The target was a helix-turn-helix protein from Lachnospiraceae.

Target sequence: MTIRDRVFDKLSELNMTQKEFAKRTGIPETTISDWKKKKTNPTSEKILIICKVLDVTPEWLLSGIEVNGTRSNPQEWFAVDASTDAGILLTAFNSFDSKEQARLLGYVEAMMKSKK

Starting minibinder sequence: GIELSPGVSAELSRDENGNPILIETVDGEERIVDSSEPEAANLLYRFIIRLYLKALKNGDEKKAEKIYRALESAEENGLSIPIEDIYIYIPKQ

A model of the two together, with the target as the first chain:
Amino acid sequence: MTIRDRVFDKLSELNMTQKEFAKRTGIPETTISDWKKKKTNPTSEKILIICKVLDVTPEWLLSGIEVNGTRSNPQEWFAVDASTDAGILLTAFNSFDSKEQARLLGYVEAMMKSKK
Amino acid sequence: GIELSPGVSAELSRDENGNPILIETVDGEERIVDSSEPEAANLLYRFIIRLYLKALKNGDEKKAEKIYRALESAEENGLSIPIEDIYIYIPKQ
């Protein structure tokens, strides 16, 4: 689920038509329909007006976080110096497609096992 | 720090060893956020989103676009973004 999906889900929840949404946001109706057809998201500068019209937080629209959101599992986060080998490695990994990511993880697993 | 909501702010900083840390301030009381806390990733997401909104307000279009693209891809790939000299990664749920 991504930003455009949350927009359309909220429109359905509010019973607001794409025509009315276009009128209130100033976004052309054809642009709105293209989000679904072309699997694209709103442009960055439209986020705040979309939040205002739909009465949602930027946090909810951009990431699905609600005020009382909870997590079923603990989730670690990482913060490293971007110029370090670790930061460079994370940047590279996140730029890879899923096939490349799986290959890199396989190399890491093999290396970790051989060290023990 | 960046205000997340009334009385709540957050800041990326470094400990005495130079390691990146997240500091939350609630009604003037600071604490270092443990990365394993249930709400830690959500707090960091809120911080990143507020940085994005601040970049928009300041007219820093390159910074705003960089953060927006990271947020846009986060549900599929995890949130991955350099903020100044600190790289942040939050795995997808």
């Amino acid at each position: 689920m991504t930003i455009r999906d949350r927009v359309f889900d909220k429109l359905s929840e509010l019973n607001m038509t794409q025509k009315e949404f276009a009128k209130r946001t100033g976004i052309p109706e054809t642009t709105i329909s293209d989000w679904k057809k072309k699997k694209t998201n709103p442009t960055s500068e439209k986020i705040l007006i979309i939040c205002k019209v739909l009465d949602v937080t930027p946090e909810w629209l951009l990431s699905g976080i609600e005020v009382n959101g909870t997590r079923s599992n603990p989730q670690e986060w990482f913060a490293v110096d971007a110029s370090t080998d670790a930061g460079i490695l994370l940047t590279a990994f996140n730029s890879f497609d899923s096939k490349e990511q799986a290959r890199l993880l396989g190399y890491v697993e093999a290396m970790m096992k051989s060290k023990k | 720090g960046i205000e997340l909501s009334p009385g709540v702010s957050a800041e990326l900083s470094r400990d005495e060893n130079g390691n990146p840390i997240l500091i939350e301030t609630v009604d003037g009381e600071e604490r270092i956020v443990d990365s394993s806390e249930p709400e830690a990733a959500n707090l960091l997401y809120r911080f990143i989103i507020r940085l994005y909104l601040k970049a928009l307000k300041n007219g820093d279009e390159k910074k705003a676009e960089k953060i927006y693209r990271a947020l846009e891809s986060a549900e599929e790939n995890g949130l991955s973004i350099p903020i100044e000299d600190i790289y942040i990664y939050i795995p997808k749920q």

All structures and outcomes here were computed by a prediction model, not measured, so real binding may differ.

## Mutant 1: E75Q/P91G

With E75Q/P91G, predicted affinity was lower than for the starting design, which stayed the parent sequence. The binder's Glu75 had formed a salt bridge with target Arg6. Neutral Gln75 hydrogen-bonded to that arginine and to the backbone of target Leu62, but gave up the charge pairing. Gly91 traded proline's contacts with target Gln75 and Phe78 for a backbone hydrogen bond to target Glu76. Either the missing charge or the missing proline ring could have been responsible.

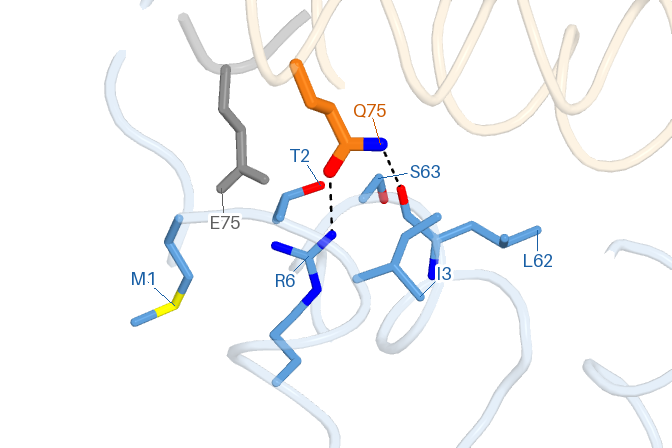
E75Q is shown near target Arg6 and Leu62, with the old side chain gray, the new one orange and target residues blue. Throughout, dashed lines are the polar contacts of just the one model drawn; a bond that most other predictions lack is treated as absent in the text.

## Mutant 2: S80R/Y87H

S80R/Y87H left predicted affinity about the same, and the parent sequence was kept. The binder's Ser80 and Tyr87 had both hydrogen-bonded to target Asn94. Arg80 instead lay against the target's Phe93 and Asn94, while His87 lost touch with target Leu90 but hydrogen-bonded to target Thr91. The backbone pairing of binder position 87 with target Val80 survived, and the side-chain gains and losses may have cancelled.

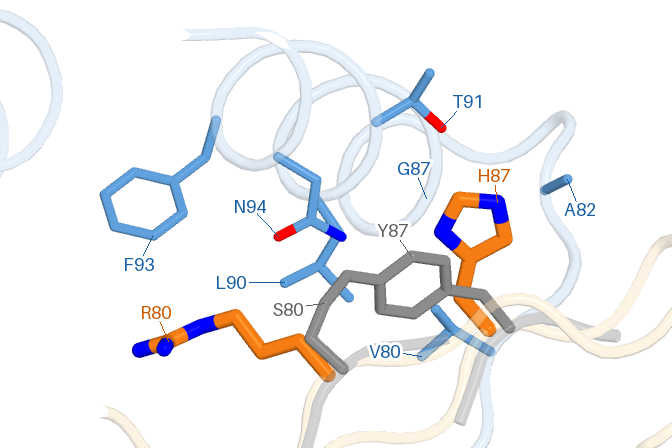
S80R and Y87H are shown with target Val80, Leu90, Thr91, Phe93 and Asn94.

## Mutant 3: S35I/D85V

S35I/D85V was computed to be unfavorable and was dropped. Both changes put branched hydrophobic side chains into binder loops. Ile35 lost serine's contact with target Trp77, and Val85 lost aspartate's backbone hydrogen bond to target Ala82. The binder also shifted, pulling its Arg14 and Pro20 away from the target strand spanning Ala79 to Asp81, so the cost may have been spread along that edge.

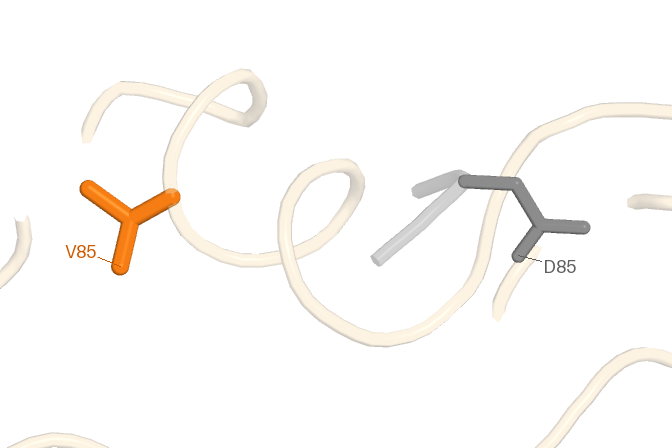
D85V is shown with the old binder overlaid on the new pose and no target residue near enough to draw.

## Mutant 4: R14W/I88T

A predicted loss followed R14W/I88T, so the parent sequence stood. Arg14, on a binder strand, had formed a salt bridge with target Asp81, which uncharged tryptophan could not replace. The binder's Ile88 had only grazed target Phe78. Neither new residue held a consistent contact, and the binder adopted a different pose, making the lost salt bridge a plausible but unproven cause.

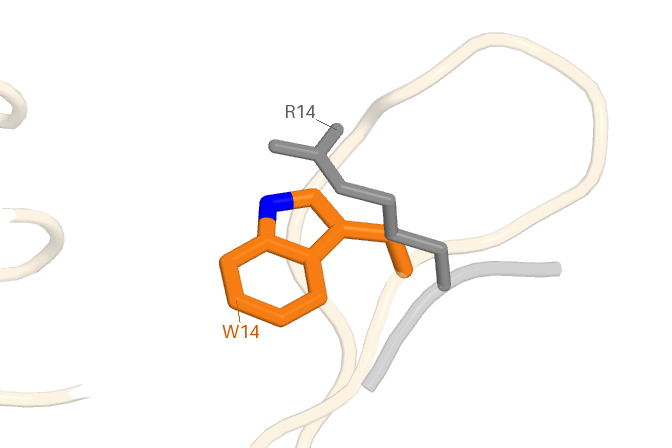
R14W is shown with the old binder superimposed on the new pose and no target residue within drawing range.

## Mutant 5: A41R/N42E

A41R/N42E was predicted to weaken binding greatly and was discarded. In the binder's first helix, Ala41 had rested against target Gln75, and Asn42 had hydrogen-bonded to target Arg71. Arg41 brought a positive charge close to that arginine, probably causing repulsion. Glu42 had the complementary charge, yet it touched only target Ile65 and formed no salt bridge.

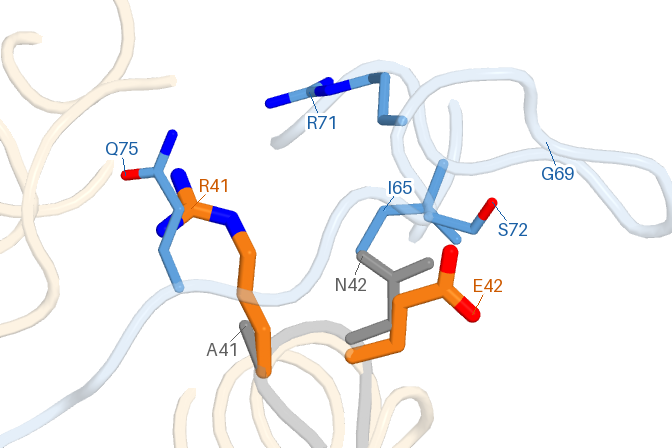
A41R and N42E are shown with target Ile65, Arg71 and Gln75.

## Mutant 6: Y68H/L71Y

Y68H/L71Y was far inferior by the score and was not kept. Tyr68, in the binder's second helix, had nestled among the target's Ile3, Thr43, Ser44, Ile47 and Leu62 while hydrogen-bonding to the backbone of target Pro42. The smaller, more polar His68 kept that bond but lost Ile3, Thr43 and Leu62. Binder Tyr71 reached target Leu62 and Ser63, where leucine had hardly made contact, but apparently could not compensate for the underfilled pocket.

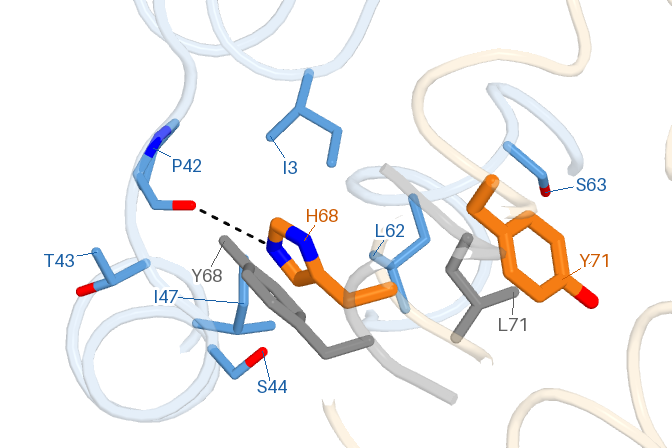
Y68H and L71Y are shown with target Ile3, Pro42, Thr43, Ile47, Leu62 and Ser63.

## Mutant 7: S35K/E39N

S35K/E39N gave a predicted gain and became the parent sequence. Both changes lay in the loop before the binder's first helix. Lys35 leaned on target Trp77, as serine had, and Asn39 only brushed target Thr70, much like the glutamate before it. Binder Asn42 even loosened its contact with target Ile65. The contacts did not explain the improvement.

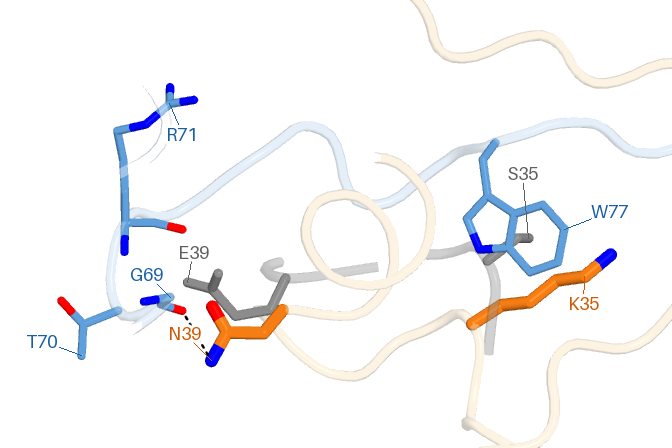
S35K and E39N are shown with target Gly69, Thr70, Arg71 and Trp77.

## Mutant 8: L53Q/P91I

Predicted affinity was much lower with L53Q/P91I, and neither change was carried forward. Leu53, in the binder's first helix, had covered target Leu48 and Pro58, whereas Gln53 touched only Pro58. An amide was probably a poor match for this hydrophobic patch. Binder Ile91 retained proline's contact with target Phe78 and added a backbone hydrogen bond to target Glu76, although binder Ile86 and Tyr87 lost contacts nearby.

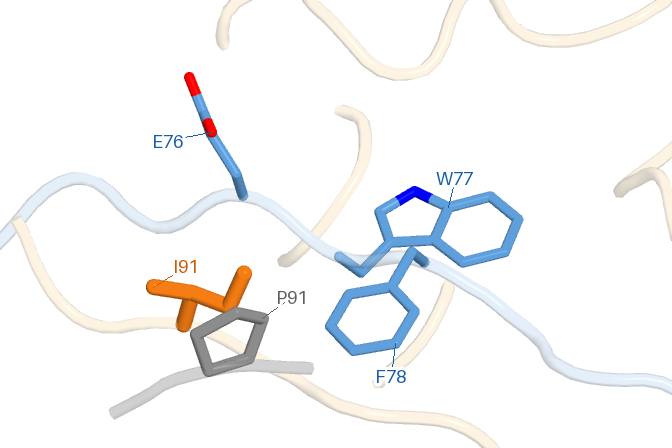
P91I is shown beside target Glu76, Trp77 and Phe78.

## Mutant 9: E65D/E75K

E65D/E75K was predicted to weaken binding, leaving the parent sequence in place. Shortening the binder's Glu65 removed only a marginal contact with target Ser44. Reversing the charge at binder position 75 broke the salt bridge to target Arg6 and left lysine just skimming target Met1. Together with the earlier glutamine, this suggested a preference for an acid there.

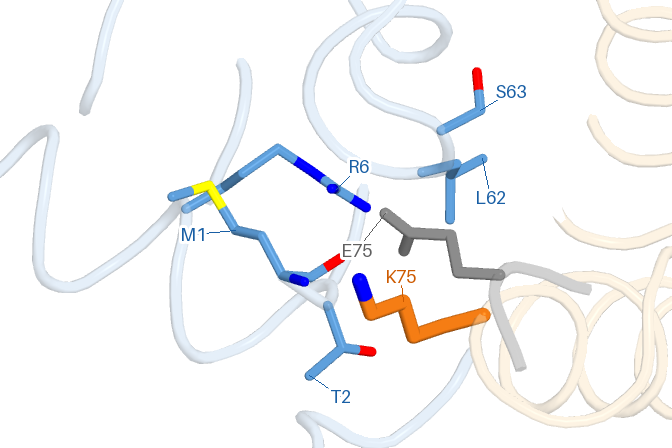
E75K is shown with target Met1, Thr2 and Arg6.

## Mutant 10: K35L/N42S

K35L/N42S was inferior by the score and was set aside. Binder Leu35 lay against target Trp77 just as lysine had. In this parent sequence, Asn42 had only fleeting contact with the target's Ile65, Gly69 and Arg71, and the shorter Ser42 no longer reached Arg71. Such small differences offered no firm explanation.

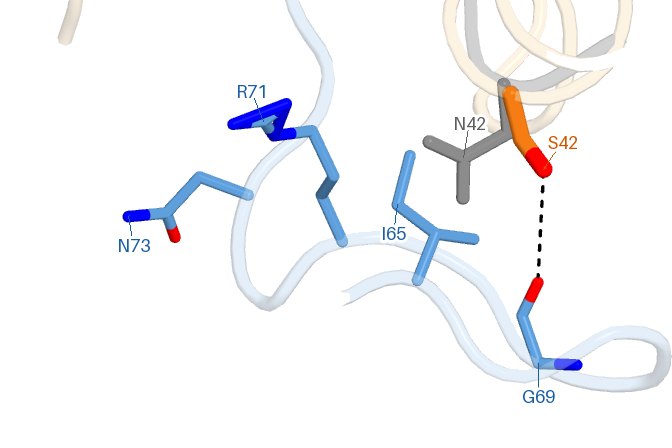
N42S is shown near target Ile65, Gly69 and Arg71.

## Mutant 11: A40S/N42D

A40S/N42D was computed to be favorable and became the new parent sequence. At the start of the binder's first helix, Ala40 had scarcely reached target Trp77, while Ser40 both touched it and hydrogen-bonded to it. Binder Asp42 settled against target Ile65 and formed a salt bridge with target Arg71. Aspartate is about the size of asparagine, so it added a complementary charge without extra bulk. Either new interaction, or both, could have produced the gain.

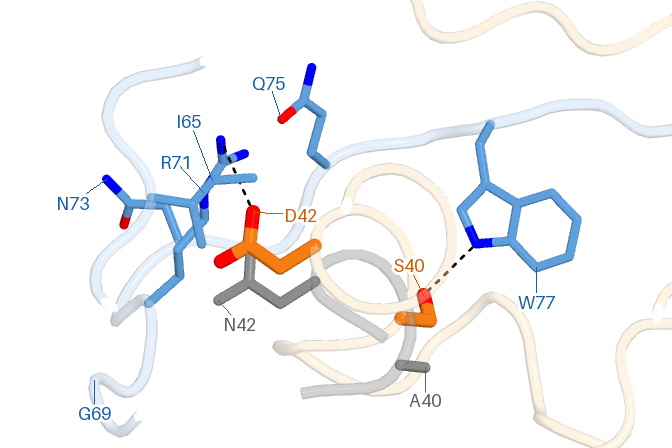
A40S and N42D are shown with target Ile65, Arg71 and Trp77.

## Mutant 12: Y45R/L53V

Y45R/L53V was predicted to strengthen binding and took over as the parent sequence. The binder's Tyr45 had lain against target Ser63 and Ile65. Arg45 kept Ile65 and added a hydrogen bond to target Gln75, despite approaching the like charge of target Arg71. The neighboring binder Asp42 may have softened that repulsion. Binder Val53 preserved leucine's hydrophobic contacts with target Leu48 and Pro58, and binder Lys57 now reached Leu48 too. Neither change was tested alone.

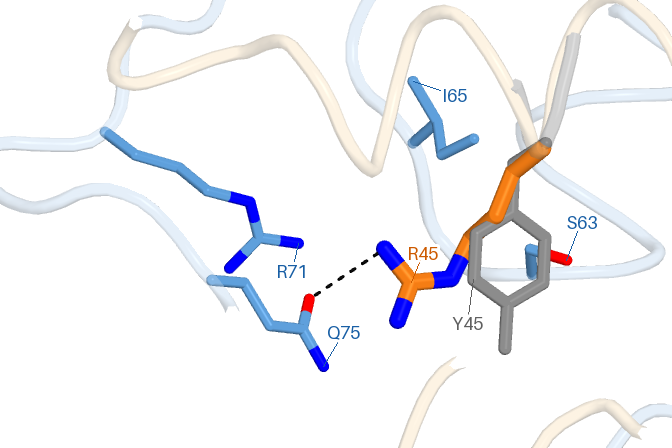
Y45R is shown with target Ser63, Ile65, Arg71 and Gln75.

## Mutant 13: K35M/Y52T

K35M/Y52T brought a large predicted loss and was rejected. The binder's Tyr52 had hydrogen-bonded to target Ser44 while lying against target Ile47 and Leu62. Binder Lys35 by now had a hydrogen bond to the backbone of target Trp77. The mutant could not be placed reliably on the target, so its contacts were unknown. Threonine was probably too short to do the tyrosine's job, though methionine may have contributed.

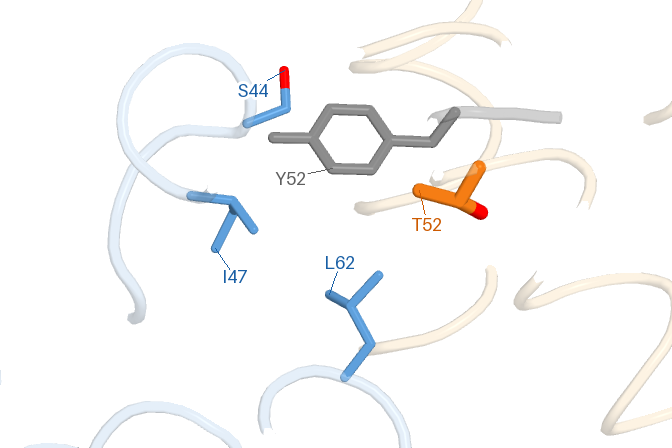
Y52T is shown with target Ser44, Ile47 and Leu62.

## Mutant 14: D42L/V53D

D42L/V53D was computed to be strongly unfavorable, and the parent sequence was retained. Binder Leu42 still touched target Ile65 but could not pair with target Arg71. Binder Asp53 lost valine's contact with target Pro58 and nearly lost target Leu48. Each change seemed to mismatch its surroundings, removing a charge beside an arginine or adding one at a hydrophobic patch.

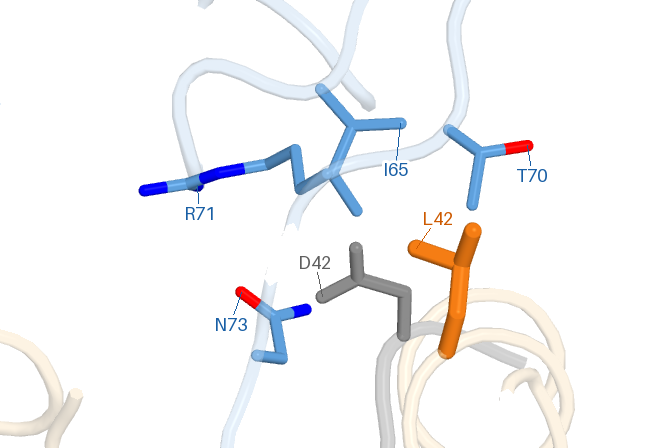
D42L is shown near target Ile65 and Arg71.

## Mutant 15: D42W/Y68I

With D42W/Y68I, predicted affinity was far lower, so both changes were dropped. Binder Trp42 spread over the target's Ile65, Val67 and Gly69 and hydrogen-bonded to the backbone of target Glu66, but forfeited the Arg71 salt bridge. Binder Ile68 kept most of tyrosine's packing while losing target Thr43 and the hydrogen bond to target Pro42. Histidine had kept that bond with less packing, so the pocket may have needed both.

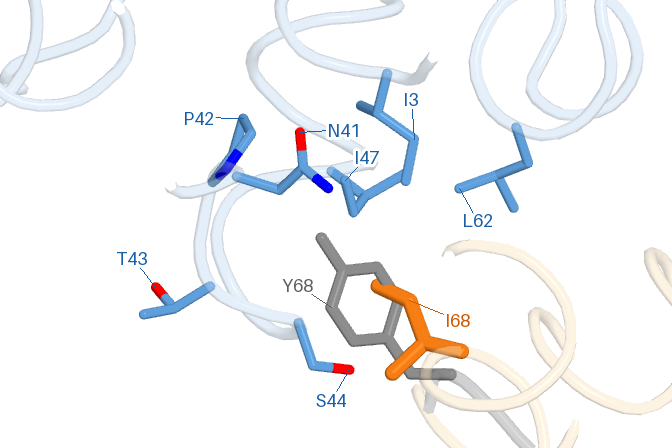
Y68I is shown with target Ile3, Pro42, Thr43, Ser44, Ile47 and Leu62.

## Mutant 16: A41Y/D42A

A41Y/D42A produced a predicted loss and was not adopted. Binder Tyr41 touched the same target residues as alanine, Gln75 and Trp77, so its ring found no new partner. Binder Ala42 lost both target Ile65 and the salt bridge to target Arg71, and binder Arg45 no longer hydrogen-bonded to Gln75. This again pointed to the value of the aspartate.

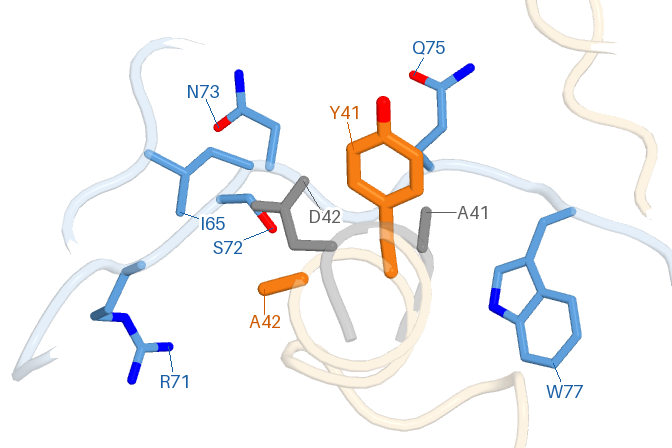
A41Y and D42A are shown with target Ile65, Arg71, Gln75 and Trp77.

## Mutant 17: K35L/I49A

K35L/I49A scored far below the parent sequence, which was kept. Ile49, in the binder's first helix, had sat against the target's Pro58, Glu59 and Leu62. Ala49 reached only Glu59, probably leaving a gap over the hydrophobic residues. Binder Leu35 stayed against target Trp77 but lacked lysine's hydrogen bond to its backbone.

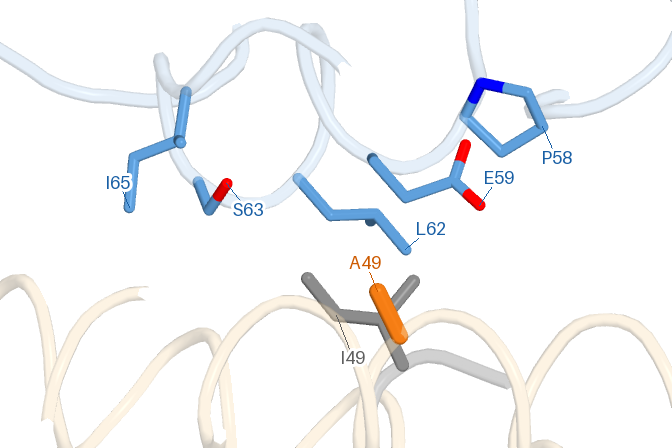
I49A is shown with target Pro58, Glu59 and Leu62.

## Mutant 18: S40A/I49A

S40A/I49A was predicted to weaken binding sharply and was discarded. Binder Ala40 still touched target Trp77 but had no hydroxyl to bond with it, and binder Ala49 again lost target Pro58 and Leu62. A similarly large loss with a different partner change strengthened the inference that Ile49 mattered, without isolating it.

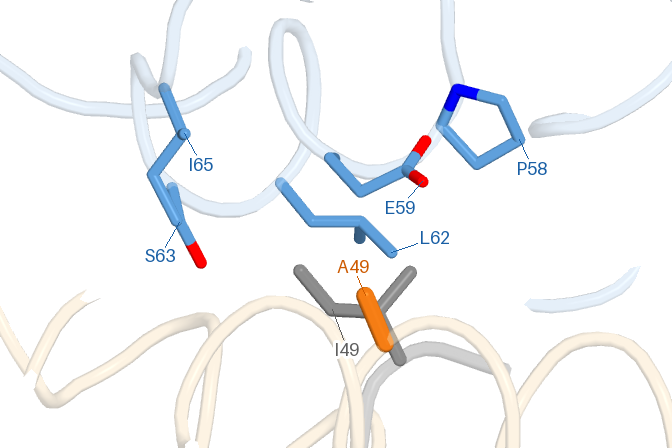
I49A is shown near target Pro58, Glu59, Leu62 and Ile65.

## Mutant 19: K35L/I90V

K35L/I90V was computed to be highly unfavorable, and the parent sequence remained. Binder Leu35 moved from target Trp77 to target Ala79, giving up lysine's hydrogen bond. Val90, on a binder strand, kept isoleucine's contact with Trp77 and added target Gln75. Binder Ser40 lost Trp77 altogether, so rearrangement around that tryptophan may have caused the loss from these modest changes.

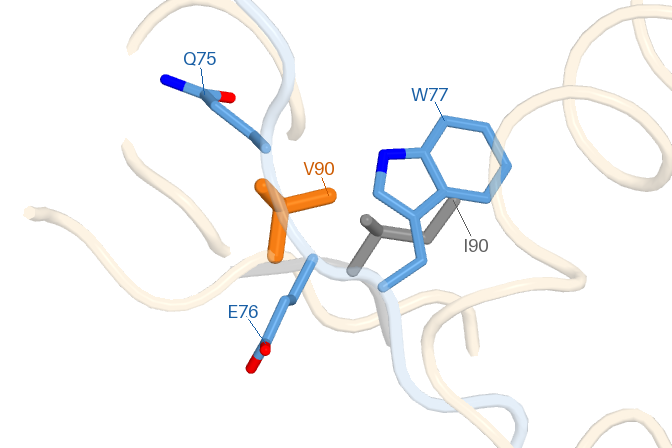
I90V is shown with target Gln75, Glu76 and Trp77.

## The final design and what the predictions favored

The best design was mutant 12, carrying S35K/E39N/A40S/N42D/Y45R/L53V. Its predicted affinity was far higher than the starting design's, and its interface was modelled with confidence.

Final sequence: GIELSPGVSAELSRDENGNPILIETVDGEERIVDKSEPNSADLLRRFIIRLYVKALKNGDEKKAEKIYRALESAEENGLSIPIEDIYIYIPKQ

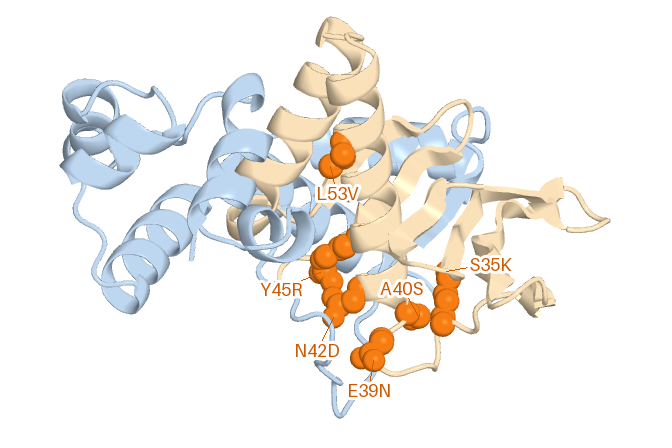
The final complex is shown with the target pale blue, the binder pale orange and side chains that differ from the start as orange spheres.

Because changes always came in pairs, preferences at single positions remained inferences. The predictions favored hydrophobic coverage of the target's Ile47, Leu48, Pro58 and Leu62. On the binder, that meant tyrosines at 52 and 68, which combined packing with hydrogen bonds, isoleucine at 49, and valine or leucine at 53.

Around the target's Arg71, Gln75 and Trp77, they favored Lys35, Ser40, a small Ala41, Asp42 and Arg45 on the binder. Binder Tyr87 and Tyr89 paired through their backbones with target Val80 and Phe78, while binder Arg14 and Arg50 formed salt bridges with target Asp81 and Glu59. Glutamate also seemed preferable at binder position 75, although it ended up against target Met1 and Thr2 instead of Arg6.

The changes to avoid, by these predictions, were smaller side chains at binder positions 49, 52 and 68, polar ones at 53, and hydrophobic ones at 35, along with arginine at 41 or loss of the aspartate that faced target Arg71.